# Editing a nanobody against a Pseudomonas DUF6966 protein

The target was a DUF6966 domain-containing protein from Pseudomonas, and the sequence used may be one domain of it. The site was a mostly helical surface, with exposed hydrophobic side chains among charged ones.

Target: MTFDVENSRAIRDVASQMIILLIDGGAGEWGRTLVLQVRNLDSDPESVASNILSMYSGMGSLNDVVLSKDGKILKKENDNLDDLRERLYQLCL

The binder was a 113-residue nanobody, numbered here sequentially rather than by an antibody scheme.

Starting design: DVQLQASGGGSVQAGGSLRLSCVASQNISRFTYLGWYRQVPGSQRERVALIVDRSTYYAGSVEGRFTISRDNAKNSIYLQMNNLKPEDSAVYYCRANDEGDYWGQGTQVTVSS

At the start, the binder's CDR loops lay across the target's Ile19, Ile20 and Ile23, flanked by salt bridges to the target's Arg12, Asp24 and Asp42. At each step a script edited the best design so far, called the template. All structures and effects here were computed by a prediction model, and real binding may differ.

## T32S + Y33R + D98S

This step was predicted to destabilize the complex severely. In CDR1, Thr32 had rested on the target's Val35 and Tyr33 on its three isoleucines, while CDR3's Asp98 only grazed the surface. The variant could not be placed reliably. A charge on the isoleucines was a plausible cause, though it was not tested alone.

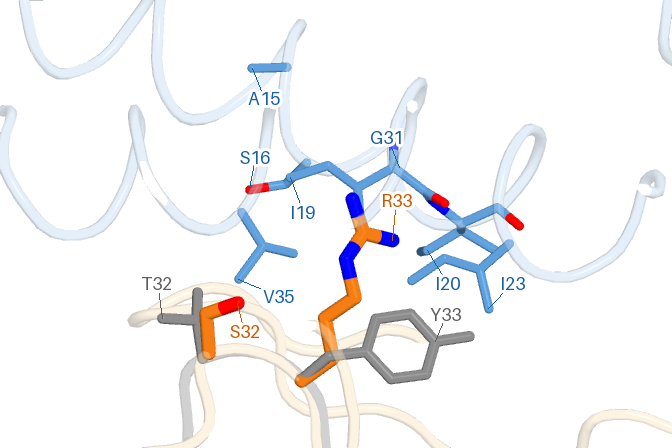
Y33R and T32S laid onto the earlier pose, with old side chains gray, new ones orange and target residues, including Ile19, Ile20, Ile23 and Val35, blue. Here and below, any dashes link polar atoms that lie close in one sampled model; the discussion ignores those that don't recur across predictions.

## L50W

L50W alone was predicted to be strongly destabilizing. The binder's Leu50, in CDR2, had sat against the target's Ile20, and tryptophan left the pose uncertain. Both side chains are hydrophobic, so the likely trouble was the size or shape of the indole ring.

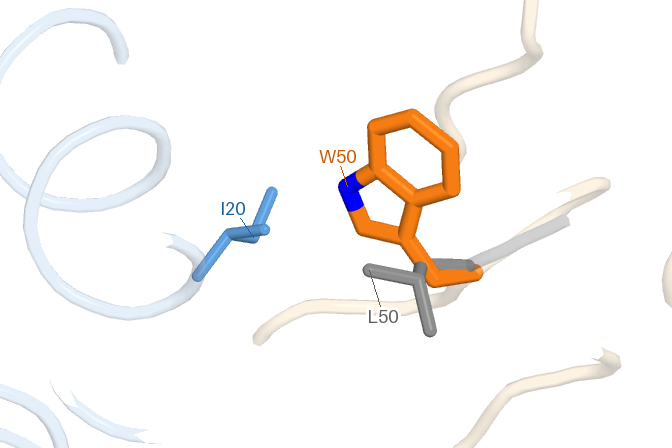
L50W beside the target's Ile20.

## Y33K + Y57T + E99D

A large destabilization was predicted here. The binder gave up Tyr33 on the isoleucines and CDR2's Tyr57 on the target's Ser16 and Ile20, and the peripheral Glu99 was shortened. No dependable pose emerged, perhaps because both rings covering Ile20 were gone.

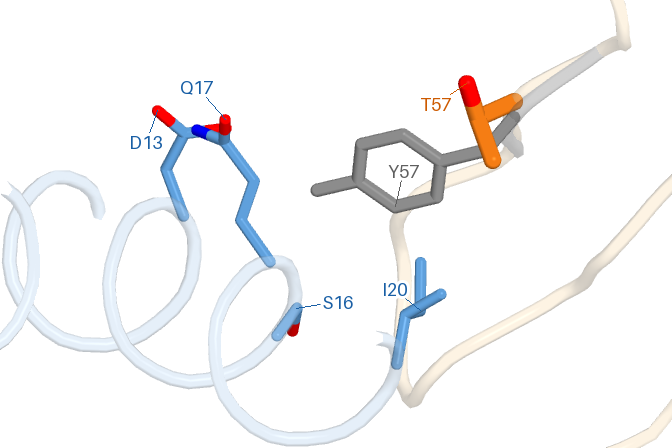
Y57T laid onto the earlier pose, near the target's Ser16, Gln17 and Ile20.

## Y33I + R95H + D98N

These edits were also predicted to destabilize the complex greatly, leaving its geometry unresolved. Isoleucine kept binder position 33 hydrophobic but lacked the ring's reach. Histidine, short and mostly neutral, was a poor substitute for CDR3's Arg95 in its salt bridge to the target's Asp24. Either could have mattered, while Asp98 had little contact to lose.

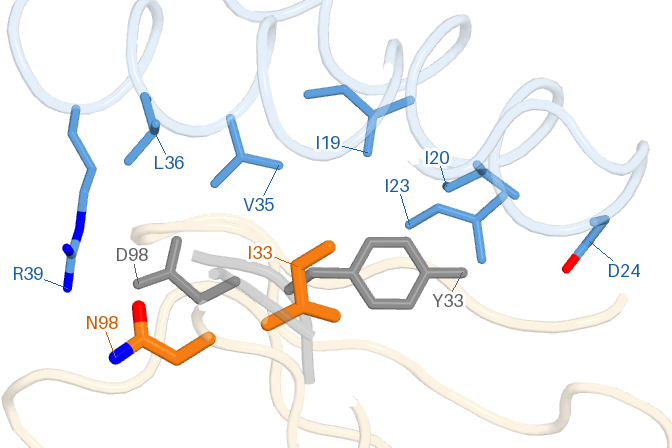
Y33I and D98N with the target's Ile19, Ile20, Ile23 and Arg39.

## D53E

Predicted stability was essentially unchanged by D53E. In CDR2, Asp53 had touched the target's Val38 and formed a salt bridge with its Arg12. The longer glutamate lay against Val38 and Arg39 instead, suggesting that the bridge was replaceable.

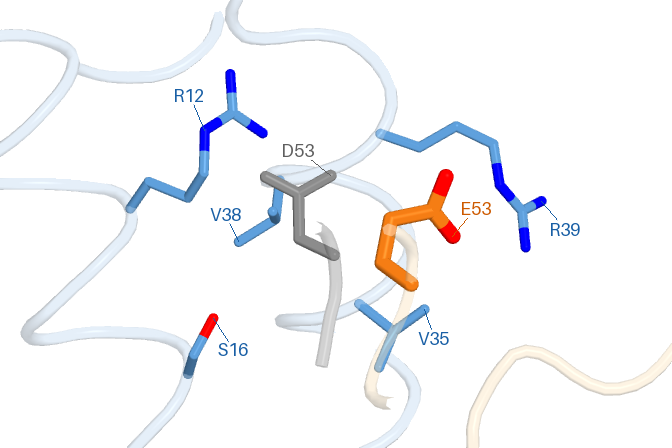
D53E among the target's Arg12, Val38 and Arg39.

## Y57R + R95E + N97T

This combination was predicted to destabilize the complex. The binder's Arg57 kept contact with the target's Ile20 but not Ser16, and Thr97 touched the target's Arg32 instead of Ile23. Reversing the charge at position 95 removed its salt bridge to the target's Asp24, and the framework's Tyr37 lost its hydrogen bond there too. An acid was probably ill suited to facing another acid.

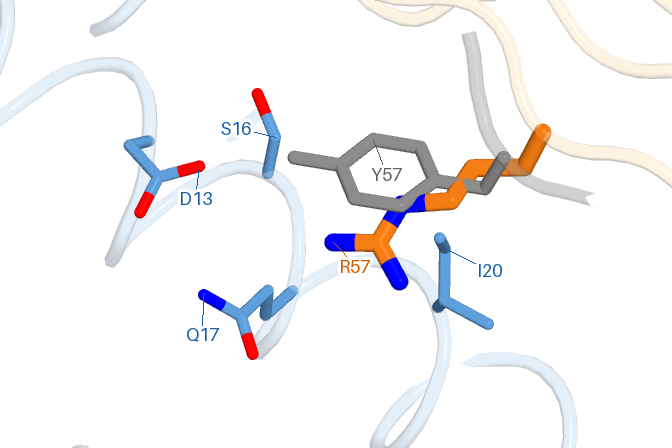
Y57R near the target's Ser16 and Ile20.

## Y33R + V52T + N97G

The model predicted destabilization, along with a different pose. The binder's Arg33 left the isoleucines for the target's Val66. Thr52, replacing a CDR2 valine on the target's Ser16, Ile19 and Ile20, met its Ile73 and hydrogen-bonded to its Gly71 backbone. Gly97 made no lasting contact. Stripped of nonpolar surface, the binder apparently lost its fit to the isoleucines.

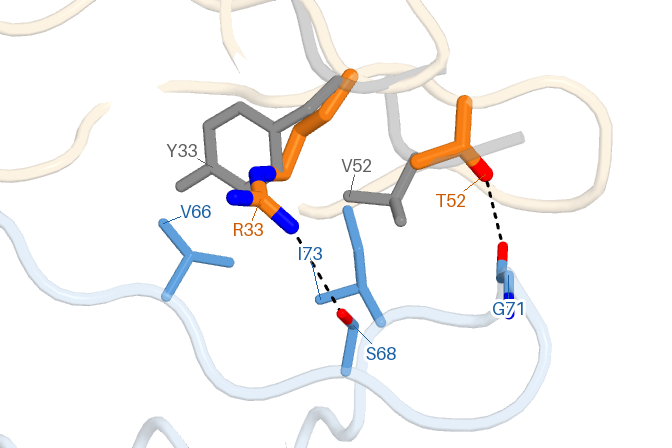
Y33R and V52T, with the old binder laid onto the new pose near the target's Val66, Gly71 and Ile73.

## N97V

N97V was predicted to stabilize the complex and became the template. CDR3's Asn97 had leaned on the target's Ile23, and valine touched both Ile23 and Arg32. Nearby, the binder's Glu99 gained contact with the target's Leu36 and a salt bridge to its Arg39. A small nonpolar side chain probably suited Ile23 better than an amide and may have helped seat the loop.

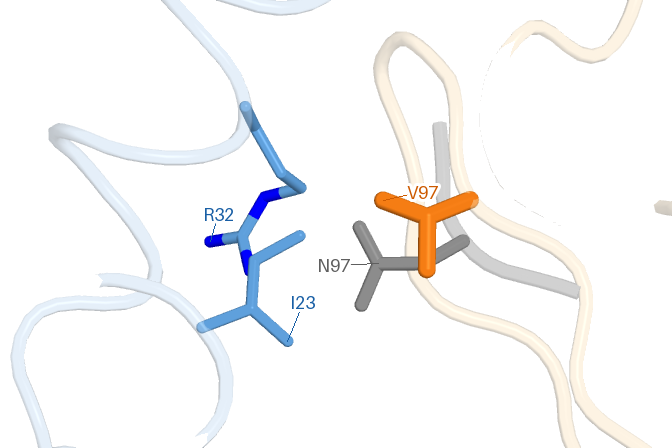
N97V with the target's Ile23 and Arg32.

## D53G

Removing this side chain had no clear effect on predicted stability, so the template stayed. The binder's Gly53 merely brushed the target's Arg12, Ser16 and Val38. Again, the salt bridge from position 53 appeared dispensable.

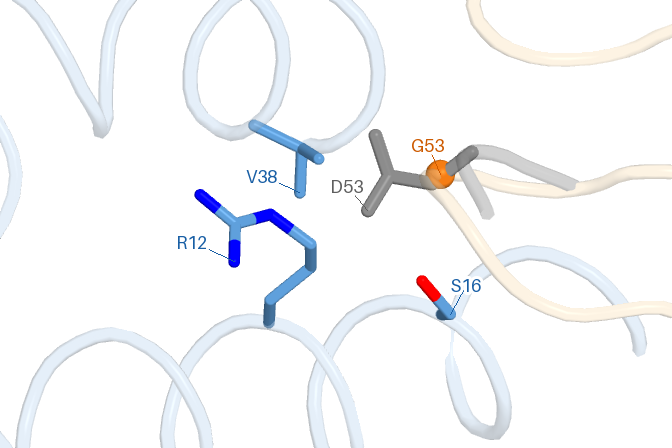
D53G near the target's Arg12, Ser16 and Val38.

## Y33F + D53S + E99D

Together these edits were predicted to stabilize the complex, and all were carried forward. The binder's Phe33 covered the same isoleucines as tyrosine, without a hydroxyl to accommodate. Ser53 replaced the salt bridge to the target's Arg12 with a hydrogen bond. Asp99 kept a backbone hydrogen bond to the target's Arg32 and contact with Leu36, but lost the bridge to Arg39. The contacts did not reveal which edit helped.

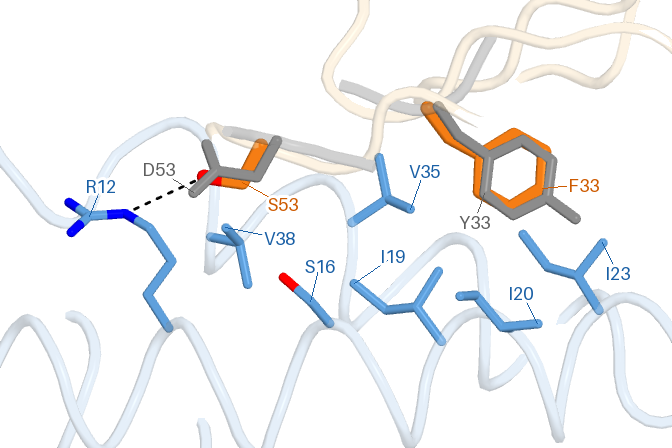
Y33F and D53S with the target's Arg12, Ile19, Ile20 and Ile23.

## S53N + R54S + Y57K

The prediction for this step was a large destabilization. Shortening CDR2's Arg54 removed its salt bridge to the target's Asp42, and Asn53 touched the target's Arg12 without serine's hydrogen bond. Lys57 retained the target's Ile20 but not Gln17, while the binder's Thr32 came away from Val35 and Val38. The lost bridge may have been costly, but it was one change among several.

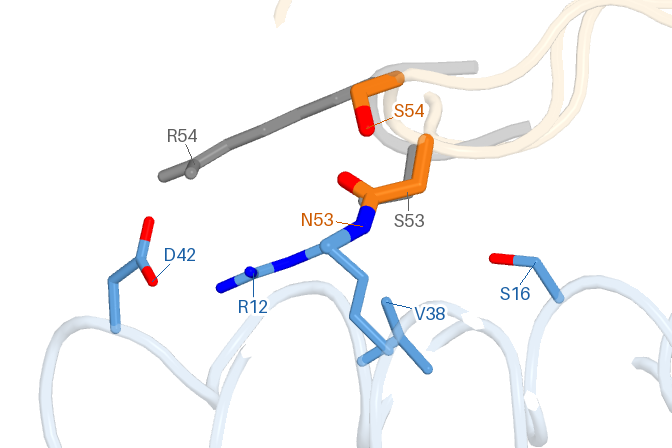
S53N and R54S near the target's Arg12, Val38 and Asp42.

## S53N + D98S + G100R

This set was predicted to destabilize the complex. The binder's Asn53 hydrogen-bonded to the target's Ser16 instead of Arg12, while CDR3 positions 98 and 100 stayed at the fringe. The binder's Thr32 lost the target's Val35 and Val38, and Val52 lost Ile19. Thr32 had lifted in both S53N variants, hinting that asparagine disturbed the neighboring packing.

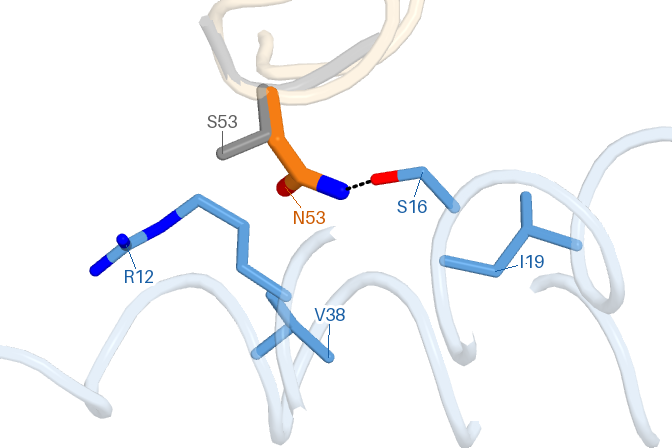
S53N with the target's Arg12, Ser16, Ile19 and Val38.

## F31D + S55T + Y57K

These edits were predicted to stabilize the complex, giving a new template with a shifted pose. CDR1's Phe31 and CDR2's Ser55 had made no consistent contact. Now Asp31 lay against the target's Val38 and Arg39 and formed a salt bridge with Arg12, while Thr55 settled on its Ser16, Gln17 and Ile20. Lys57 stayed on Ile20 and paired its charge with the target's Asp24.

The binder's Arg30 also gained a bridge to the target's Asp42, despite approaching the like-charged Arg12. Together these gains seemingly outweighed the loss of Thr32's packing and Tyr37's hydrogen bond. Y57K had appeared in a losing variant too, so its value may have depended on its companions.

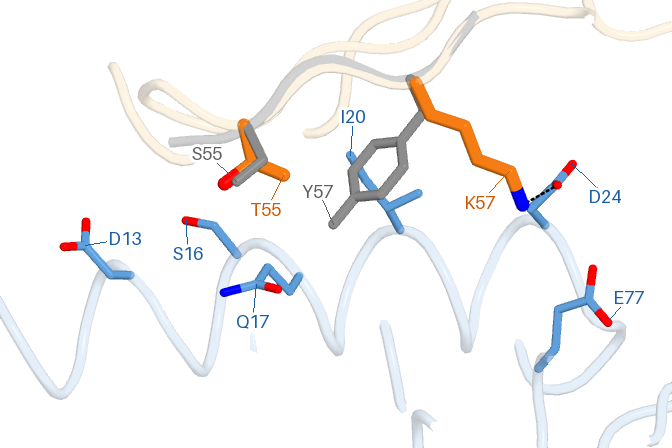
Y57K and S55T, with the old binder laid onto the new pose near the target's Ser16, Gln17, Ile20 and Asp24.

## D31E + V52S + D98M

Strong destabilization was predicted, and the model found no trustworthy placement. Glutamate lengthened the binder's acid facing the target's Arg12, and methionine replaced the marginal Asp98. Serine removed Val52's nonpolar cover from the target's Ile19 and Ile20, a plausible but unproven cause.

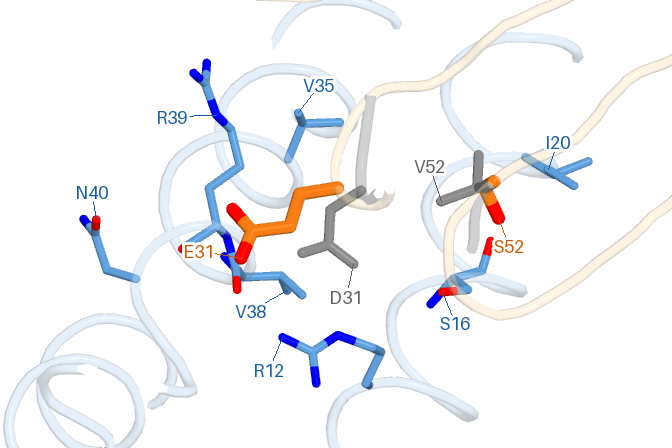
D31E and V52S laid onto the earlier pose, near the target's Arg12, Ser16, Ile20 and Val38.

## K57G + R95P + D99T

The complex was predicted to be much less stable with these edits. The binder's Gly57 lost the salt bridge to the target's Asp24 and most contact with Ile20. Thr99 lost the backbone hydrogen bond to the target's Arg32. Arg95 had become only a slight contact, but proline may have distorted the base of CDR3.

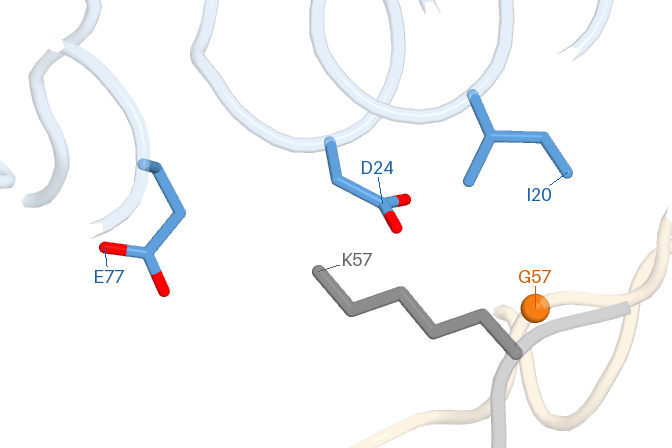
K57G near the target's Ile20, Asp24 and Glu77.

## F33M + V52Q + K57T

This trio was predicted to destabilize the complex sharply. The binder's Met33 reached the target's Ile20 and Ile23 but not Ile19, and Thr57 could not bridge to Asp24. Gln52 kept valine's contacts and added hydrogen bonding to the target's Ser16, which evidently did not make up for the other changes.

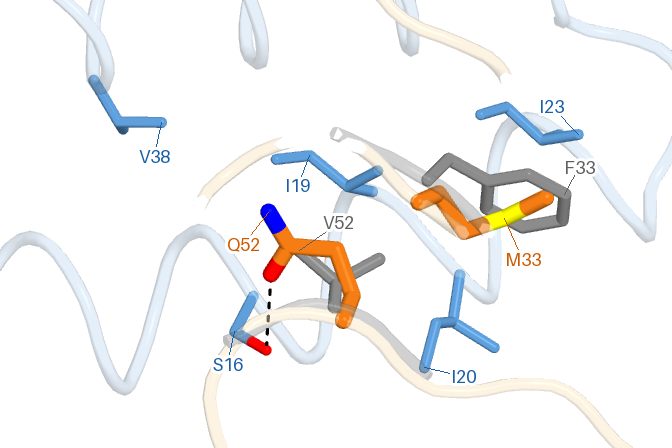
V52Q and F33M with the target's Ser16, Ile19, Ile20 and Ile23.

## R30G + D31K + T56I

A steep drop in stability was predicted. The binder's Gly30 gave up the bridge to the target's Asp42, and Lys31 lost aspartate's contacts, probably repelled by the target's Arg12 and Arg39. CDR2's Ile56 found no partner. Thr32 and Tyr37 recovered their earlier contacts, but that did not compensate.

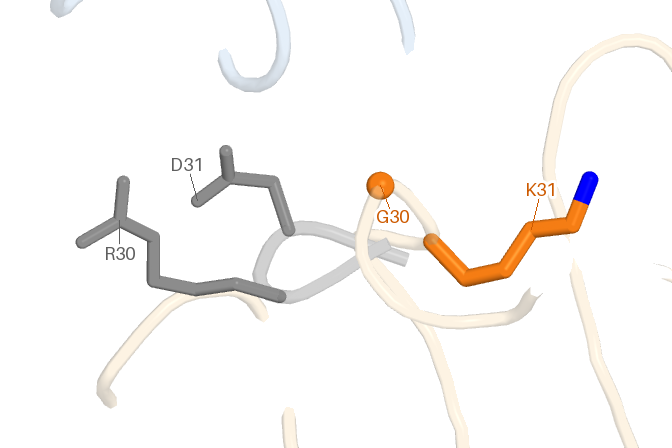
D31K and R30G, with the old binder laid onto the new pose and no target residue close enough to draw.

## T55R

T55R left predicted stability about the same and was not kept. The binder's Arg55 still touched the target's Ser16 and Gln17 and gained a salt bridge to Asp13. However, both it and Leu50 lost contact with the target's Ile20, which may have cancelled the benefit.

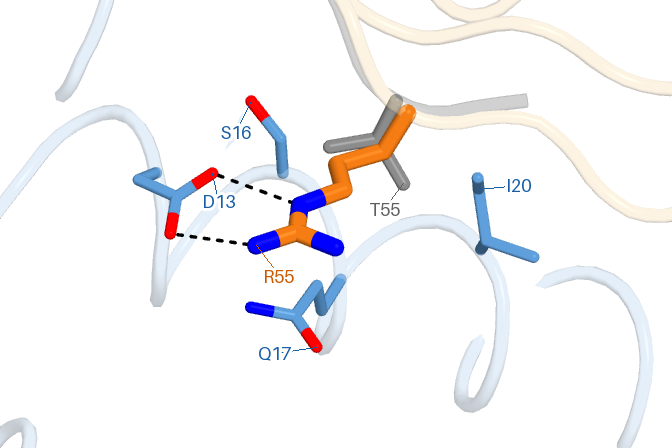
T55R with the target's Asp13, Ser16, Gln17 and Ile20.

## D98S

D98S was predicted neither to stabilize nor to destabilize the complex appreciably, and the template stood. Both side chains only skimmed the target's Arg32, Val35, Leu36 and Arg39. This suggested that D98S had contributed little to the earlier losses that included it.

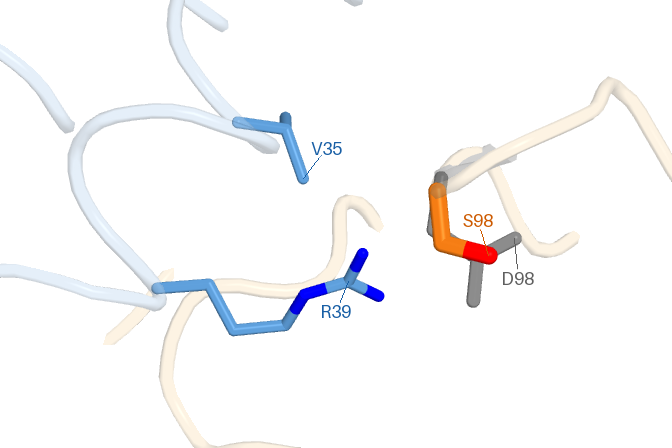
D98S near the target's Val35 and Arg39.

## The resulting design

The best design carried F31D + Y33F + D53S + S55T + Y57K + N97V + E99D. It was predicted to form a far more stable complex than the starting design, with a confidently modelled interface.

Final design: DVQLQASGGGSVQAGGSLRLSCVASQNISRDTFLGWYRQVPGSQRERVALIVSRTTKYAGSVEGRFTISRDNAKNSIYLQMNNLKPEDSAVYYCRAVDDGDYWGQGTQVTVSS

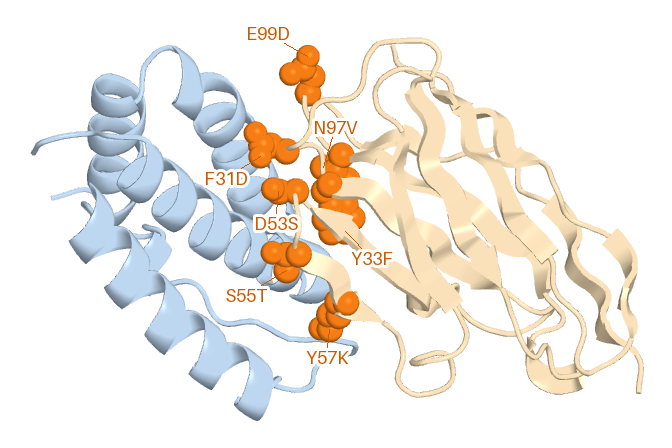
The whole final complex, with the target pale blue, the binder pale orange and side chains that differ from the start as orange spheres.

## What this target wants

The predictions favored nonpolar cover for the target's Ile19, Ile20 and Ile23: an aromatic ring at binder position 33, leucine at 50, and valines at 52 and 97. Val97 was the only gain traced to a single edit.

Around that center, they favored complementary charges. The binder's Asp31 faced the target's Arg12, Arg30 reached Asp42, and Lys57 joined the framework's Arg47 at Asp24. The binder's Thr55 added packing on Ile20, and Asp99 supplied a backbone hydrogen bond to the target's Arg32. Binder positions 53, 55 and 98 tolerated some variation, and a salt bridge gained at 55 or lost at 53 made little predicted difference.

The clearest thing to avoid was tryptophan at binder position 50. Variants with a nonaromatic residue at 33, a polar one at 52, asparagine at 53, lysine at 31, or glycine or threonine at 57 also fared poorly, although those edits always came in combination with others.